# A two-helix minibinder against a Bacteroidia anti-sigma factor antagonist

The binder covered a mostly helical face of this anti-sigma factor antagonist from Bacteroidia. Leucine, isoleucine and methionine side chains formed the middle of the patch, with lysines, an arginine and several serines around its rim.

Target sequence: MVETRLNDGFVIAGIKGSDRLTAAVADDVKSDLTSIVSESNGKVILDLSNIKFIDSTGIGVLISALKTARQSDTSFALCKIQKDVMSLLSLMKLDKIFEICSDDSKL

Starting binder, 68 residues: NKKKKKKDDDEKKAILKKLLKRYADILESLIDELADSPDDDEDEFFKEIIKKLKESLKEIRKALKDLD

Folding the sequences together gives this model.
Amino acid sequence: MVETRLNDGFVIAGIKGSDRLTAAVADDVKSDLTSIVSESNGKVILDLSNIKFIDSTGIGVLISALKTARQSDTSFALCKIQKDVMSLLSLMKLDKIFEICSDDSKL
Amino acid sequence: NKKKKKKDDDEKKAILKKLLKRYADILESLIDELADSPDDDEDEFFKEIIKKLKESLKEIRKALKDLD
Repeated sequence: MVETRLNDGFVIAGIKGSDRLTAAVADDVKSDLTSIVSESNGKVILDLSNIKFIDSTGIGVLISALKTARQSDTSFALCKIQKDVMSLLSLMKLDKIFEICSDDSKL
Repeated sequence: NKKKKKKDDDEKKAILKKLLKRYADILESLIDELADSPDDDEDEFFKEIIKKLKESLKEIRKALKDLD
């Protein structure tokens, strides 16, 4: 459910097959994403450009990936967050917890 | 045209209430999920996340009350 590509020593992960990060795909995305993070030696960037909706289960997936990254000394960041998803993260004060990339030219 | 403008303002208030209720539901569900995990209880990092989520929920509940 998560596709990856390597870009100059960091991994760019993208979610395919759904434009919603919800309970319907959460287990698959969590499994793929935590494996990618735990196996990386550097930085993992999650590209959320395809995701227009997220719920509590989806946010839990992001937190689980962050937990895995902290345990593995891997950097984990989010990018290309759509407006509604960003508003939710900011309201929940999670925009201060996650690293959010603003440089679209590297992706 | 003041009746039209008042209707538009009422619609914007109703949309905001609906959005804030959705956000509160998401926060409540997420707090419950994180609080039920034994690993999250032992990690100071995740204790701080839960604290921030509870603060956000309190702020949203106050905003909903003020819109009534």

Nothing was tested at the bench, so all structures and effects on binding below are a model's predictions.

At the start, the binder's first helix ran from target Phe53 past Leu88 and Met92 to Ile63. Its second helix reached from target Lys67 and Arg70 across Ile97 to Lys93 and Leu91. Each mutant was built on the running best and compared with it. All replacements were in the binder.

## The first helix and the Lys93 rim

L27S + E33Q ranked better than the starting design and became the running best. Binder Leu27 had leaned on target Met92, which the serine only grazed. Gln33, like the glutamate before it, lay lightly against target Ser56 and Thr57, and now brushed Gly60 too. Meanwhile, binder Phe45 gained contact with target Ile63 and Lys67, and binder Glu55 with Lys93. The benefit may have come from this altered seating of the second helix.

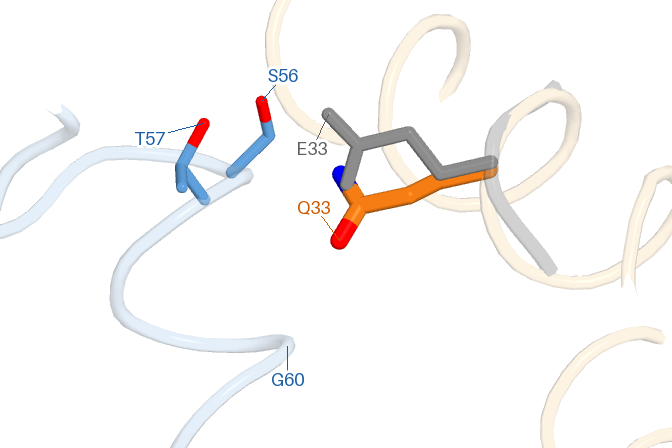
E33Q beside target Ser56, Thr57 and Gly60, with the old side chain gray, the new one orange and target residues blue. These views use one predicted model apiece and draw its polar contacts as dashes; the description keeps to bonds found in a majority of the models.

R22I + E59M ranked worse. Binder Arg22 had rested on target Phe53 and hydrogen-bonded to the backbone of Ile54, whereas isoleucine made no lasting contact. At binder position 59, methionine gave up the salt bridge to target Lys93, which also lost touch with binder Glu55. Polar links were lost in two separate places, and either could have mattered.

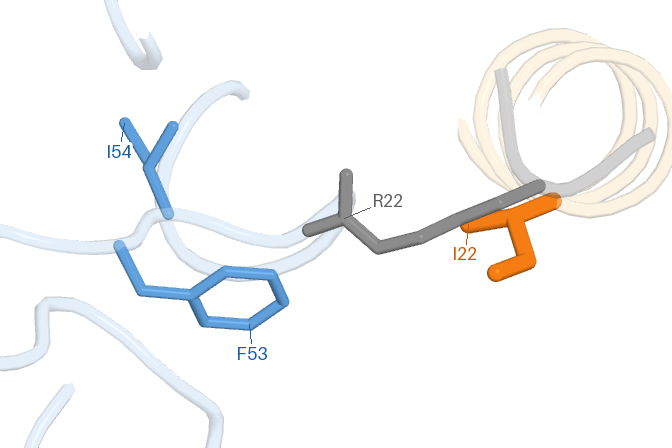
R22I near target Phe53 and Ile54.

With E42G + S56G the ranking improved, and both replacements were carried forward. Loop residue Glu42 of the binder had touched target Lys67, and glycine did not. Binder Ser56 had hydrogen-bonded to the target's Leu91 backbone and pressed against Met92 and Lys93, while Gly56 only skimmed Leu91 and Lys93. Binder Ile26 picked up target Asp55, but the contacts, mostly losses, did not explain the gain.

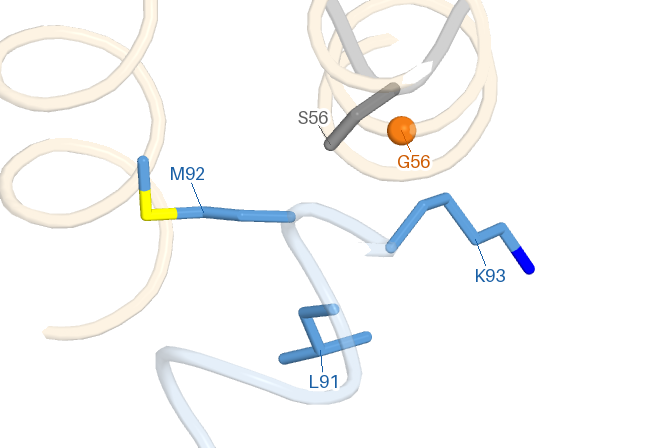
S56G opposite target Leu91, Met92 and Lys93.

L20F + G56L ranked far worse. Binder Phe20 lost the faint touch that leucine had made with target Leu91, while binder Leu56 reached Met92. Elsewhere, binder Leu30 and Phe45 both came off target Ile63, and Ile26 left Asp55, although the binder's Phe45 and Phe46 found Ile97 and Arg70. A large side chain at 56 plausibly acted as a wedge, though Phe20 may have contributed.

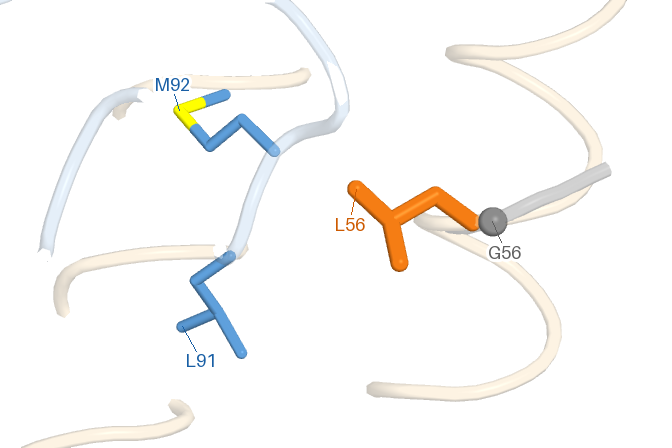
G56L near target Leu91 and Met92, with the old binder laid onto the new pose.

## The Phe53 edge and the hydrophobic middle

Y23F + I26L came out worse than the running best. Without its hydroxyl, the binder's ring at 23 stayed on target Leu88 and Leu91 but no longer reached Ser87. Binder Leu26 kept target Asp55, Ser56 and Leu88 but missed Met92, a reminder that isoleucine and leucine fill space differently. A new hydrogen bond from binder Asp41 to target Gln71 apparently did not compensate.

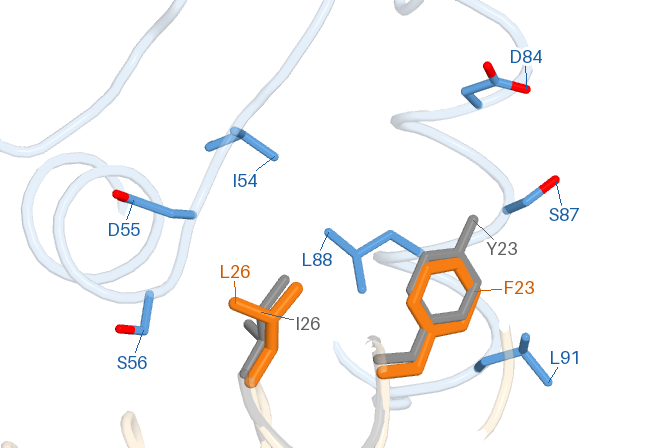
I26L and Y23F among target Asp55, Ser56, Ser87, Leu88 and Leu91.

R22F + Q33M + E59R also ranked worse. Binder Phe22 still covered target Phe53 but could not donate arginine's hydrogen bond, and binder Met33 settled against target Ser56. Binder Arg59 put a positive charge next to target Lys93 where a salt bridge had been, and binder Lys52 lost contact with that lysine. Repulsion was a likely contributor.

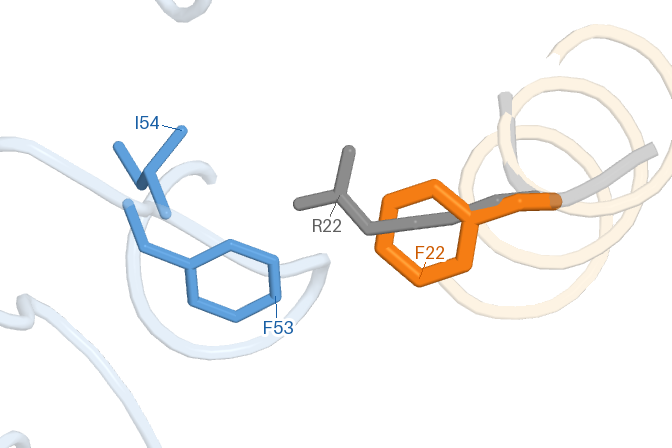
R22F beside target Phe53 and Ile54.

The mutant R22W + L30V + I60F ranked worse. Binder Trp22 touched target Phe53 and Leu88 without the Ile54 hydrogen bond, and binder Phe60 added Met92 to its Leu91 contact. The shorter binder Val30 met target Ser56 and Ile59 but fell short of Ile63, which binder Phe45 and Ile49 also left. New polar links formed to target Ser56, Lys67 and Arg70, so uncovering Ile63 may have outweighed them.

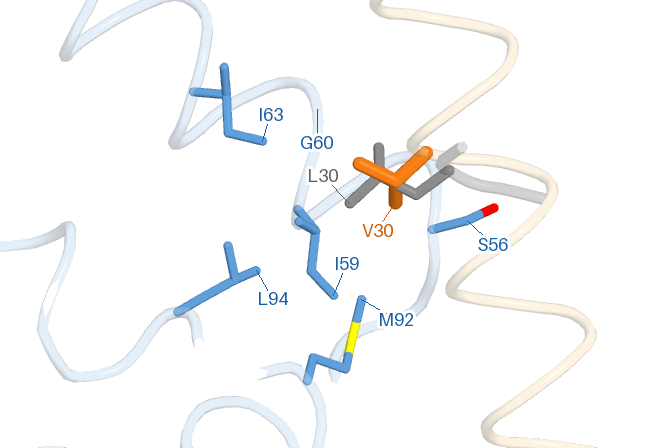
L30V facing target Ser56, Ile59 and Ile63.

R22W + L30F ranked far worse. The model could not place this binder reliably, so there were no new contacts to interpret. Two bulky rings had replaced the binder's arginine at target Phe53 and its leucine at target Ile59 and Ile63. Trp22 had been compatible with a pose in the previous mutant, so the trouble perhaps lay with Phe30 or the combination.

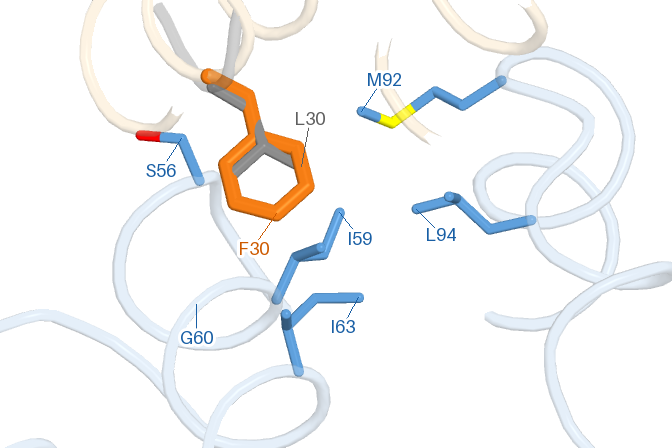
L30F with target Ile59, Ile63 and Met92.

## The second helix and its neighbors

Q33H + F45M + I49V ranked about level with the running best and was not kept. Binder His33 lost glutamine's light contacts with target Ser56 and Thr57. Binder Met45 covered the same target Ile63, Leu66, Lys67 and Arg70 as phenylalanine, suggesting that a ring was not essential there. Binder Val49 held target Ile97 but let go of Ile63, a loss possibly offset by a new salt bridge from binder Glu48 to target Arg70.

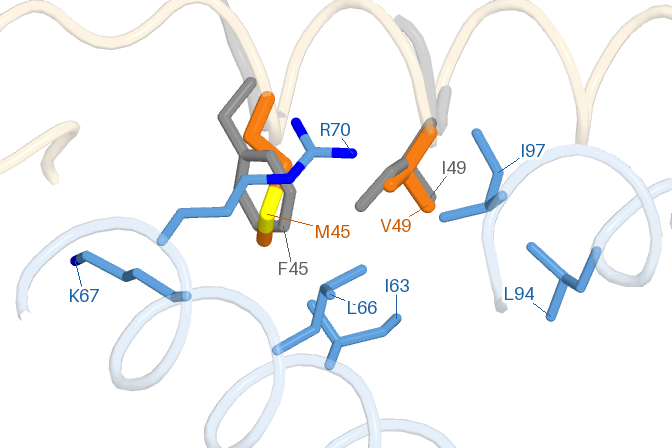
F45M and I49V against target Ile63, Leu66, Lys67, Arg70 and Ile97.

L19I + E59D + A63M ranked better and took over as the running best. Binder position 19 stayed clear of the target with either residue. Binder Asp59 preserved the salt bridge to target Lys93 on a shorter side chain, and binder Met63 just reached target Leu91, which alanine had not. A less mobile ion pair or a little extra hydrophobic cover might have helped, but the replacements were not tested separately.

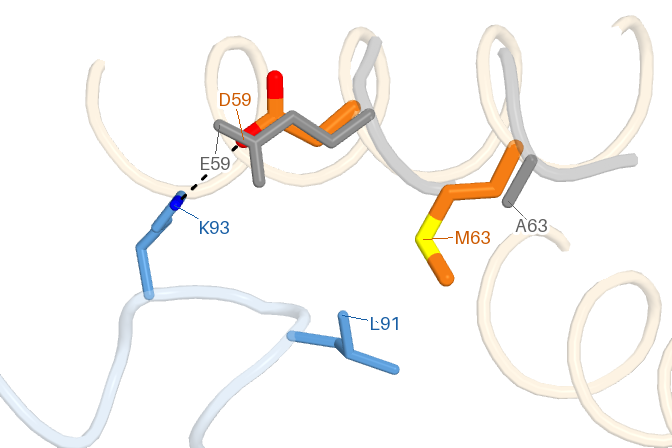
E59D and A63M near target Lys93 and Leu91.

D43G + F46I + K52Q left the ranking essentially unchanged and was set aside. Binder position 43 had no stable contact before or after. Binder Ile46 only brushed target Ile63, where phenylalanine had covered both Ile63 and Lys67, and binder Phe45 slipped off Ile63 too. Binder Gln52 lay along target Lys93 and Ile97 as lysine had. Some thinning of contact around Ile63 thus seemed tolerable.

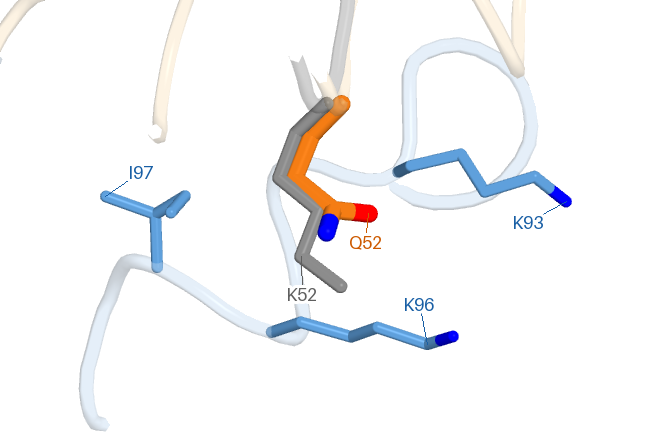
K52Q alongside target Lys93, Lys96 and Ile97.

## Both rims and the groove between them

R22Y + D59M ranked worse. Binder Tyr22 reproduced both of arginine's interactions, with target Phe53 and the Ile54 backbone, although binder Tyr23 lost some contact with Ser87. Binder Met59 no longer engaged the target. The broken salt bridge to target Lys93 was the likelier cause, consistent with the earlier mutants that lacked an acid there.

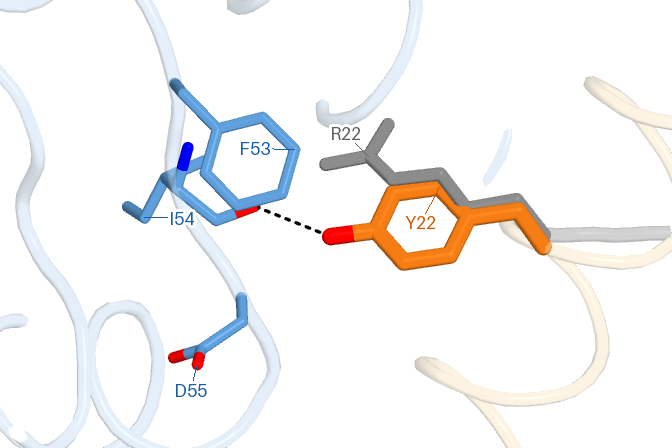
R22Y beside target Phe53, Ile54 and Asp55.

Q33A + I49E ranked far worse. Binder Glu49 still touched target Ile97 but traded Ile63 for a salt bridge with Arg70. The whole binder shifted, so that the backbone of its Ala33 bonded to target Lys67, far from glutamine's place by Ser56. Binder Arg22, Tyr23 and Ile26 lost packing against target Phe53, Ser87 and Asp55, respectively. Burying a carboxylate is costly, and the new charge may have pulled the binder toward the basic rim.

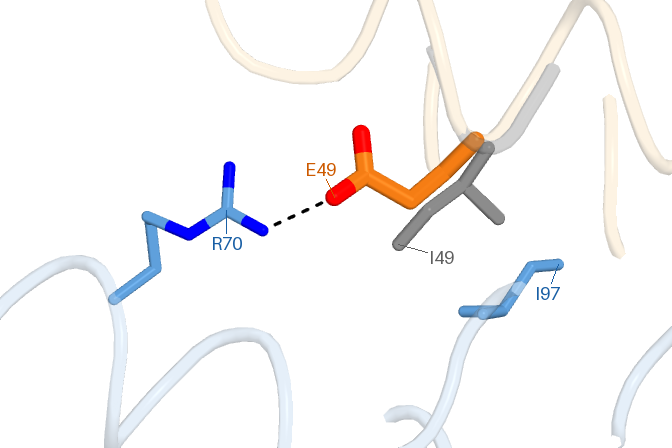
I49E with target Arg70 and Ile97, the old binder laid onto the new pose.

R22Y + Y23H + Q33L likewise ranked far worse. This time binder Tyr22 touched target Phe53 without bonding to Ile54. In the running best, binder Tyr23 hydrogen-bonded to target Ser87, whereas the shorter histidine kept only Leu88 and Leu91. Binder Leu33 grazed target Ser56, which lost its hydrogen bond to binder Ser29. The first helix had shed polar anchors along its length, which probably accounted for the drop.

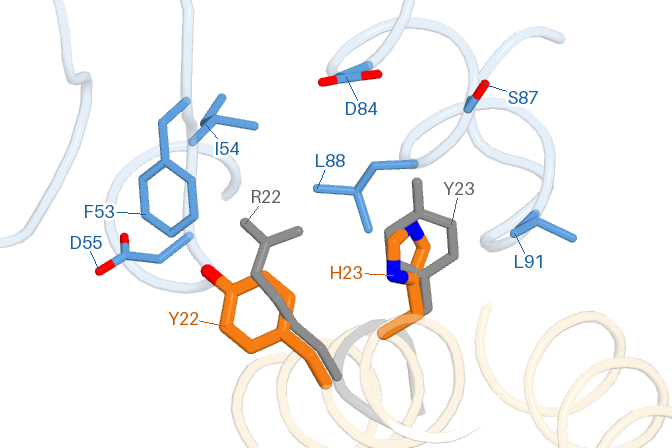
Y23H and R22Y near target Phe53, Ile54, Ser87, Leu88 and Leu91.

For L30F + Q33M + I60M the ranking was worse. All three binder residues made more contact: Phe30 added target Ser56, Gly60 and Met92, Met33 lay more fully against target Ser56 and Thr57, and Met60 added Met92. Neighbors rearranged, however, with binder Ile26 leaving target Met92 and binder Leu34 and Phe45 leaving Ile63, despite new contacts elsewhere. The extra bulk seemed to displace existing packing.

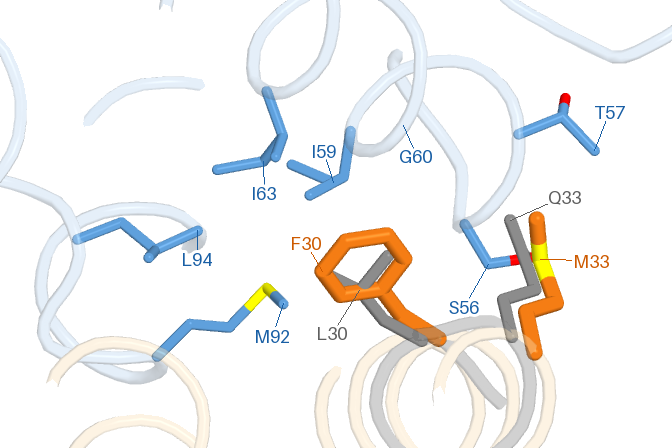
L30F and Q33M over target Ser56, Thr57, Ile59, Gly60, Ile63 and Met92.

R22M + K52Y ranked about the same, so the running best stood. Binder Met22 stayed on target Phe53 without the Ile54 hydrogen bond, and binder Tyr52 added target Lys96 to Lys93 and Ile97. Either that bond was dispensable or the tyrosine made up for it.

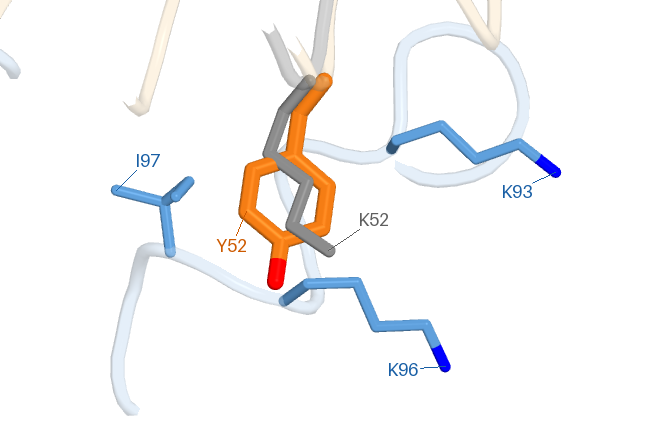
K52Y against target Lys93, Lys96 and Ile97.

## Around target Met92 and Leu91

N1S + I26V + L53V ranked better, and all three were kept. The binder's first residue remained away from the target. Binder Val26 dropped target Asp55 but held Ser56, Leu88 and Met92, while binder Val53 released Met92 and stayed on Leu94. Binder Leu30 now reached Met92, and target Ser56 exchanged its hydrogen bond with binder Ser29 for one between its backbone and binder Gln33. Trimming two side chains may have let the helices settle more snugly.

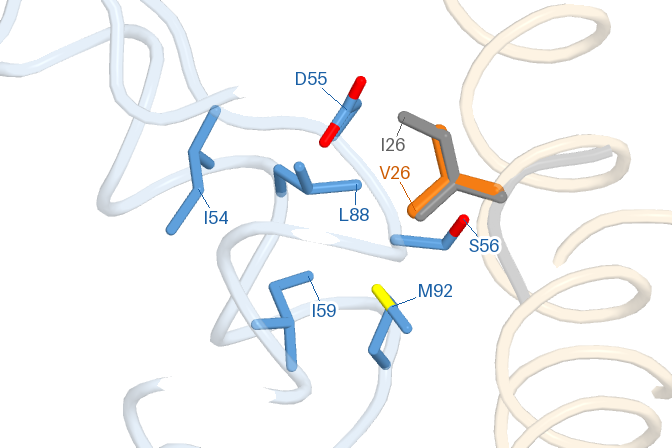
I26V among target Asp55, Ser56, Leu88 and Met92.

L30K + F45L ranked far worse. No dependable binding arrangement emerged. Binder Leu30 had sat against target Ile59, Ile63 and Met92, and binder Phe45 had spanned Ile63, Leu66, Lys67 and Arg70. A lysine in that hydrophobic center, with no acid to pair with, was the likelier problem, though the smaller Leu45 could have added to it.

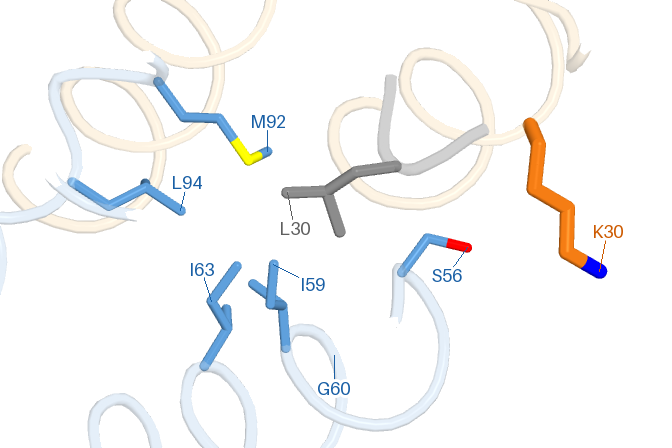
L30K near target Ile59, Ile63 and Met92, with the mutant laid onto the earlier design's pose.

Y23N + M63Y ranked worse. Binder Asn23 kept target Leu88 and Leu91 but lost tyrosine's packing and hydrogen bond with Ser87. Binder Tyr63 only skimmed Leu91, as methionine had. New polar links, from binder Ser29 to target Ser56 and binder Asp39 to target Lys67, did not rescue it. As with phenylalanine and histidine at 23, failing to reach Ser87 was a plausible cause.

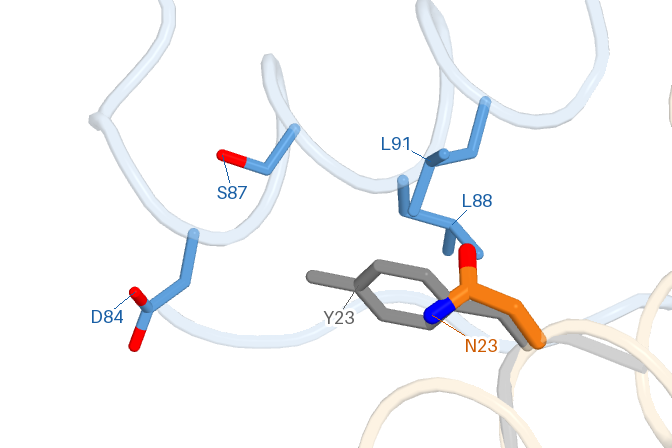
Y23N near target Ser87, Leu88 and Leu91.

## What this surface wants from a binder

The best design overall carried N1S + L19I + I26V + L27S + E33Q + E42G + L53V + S56G + E59D + A63M. It ranked far better than the start, and its interface was predicted with confidence.

Final binder: SKKKKKKDDDEKKAILKKILKRYADVSESLIDQLADSPDDDGDEFFKEIIKKVKEGLKDIRKMLKDLD

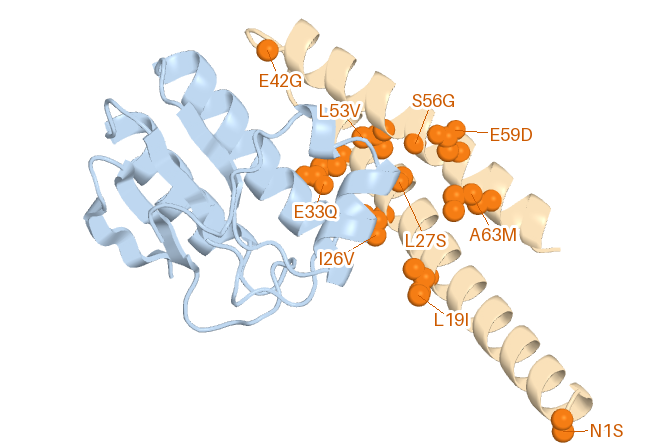
The final complex, with the target pale blue, the binder pale orange and side chains that differ from the start as orange spheres.

Since replacements always came in groups, these preferences are inferences. In the middle, the predictions favored modest hydrophobic side chains on the binder: Leu30 against target Ile59, Ile63 and Met92, Val26 against Leu88 and Met92, Val53 on Leu94, Ile60 on Leu91, and Ile49 on Ile63 and Ile97. Binder Phe45 and Phe46 covered the Ile63 and Lys67 end, where other hydrophobic residues were sometimes tolerated. Binder position 56 did best as glycine.

At the rim, the predictions favored an acid at binder position 59 for target Lys93, and tyrosine at 23 for target Ser87, Leu88 and Leu91. Binder Arg22 suited target Phe53 and the Ile54 backbone, though methionine passed in one mutant, and binder Gln33 suited the target's Ser56 backbone. Binder position 52 was permissive.

The things to avoid, by the same predictions, were charge at binder positions 30 and 49, extra bulk at 30 and 56, and loss of the acid at 59. Added contacts were a poor guide to predicted binding when they came at the expense of the packing around target Ile63 and Met92.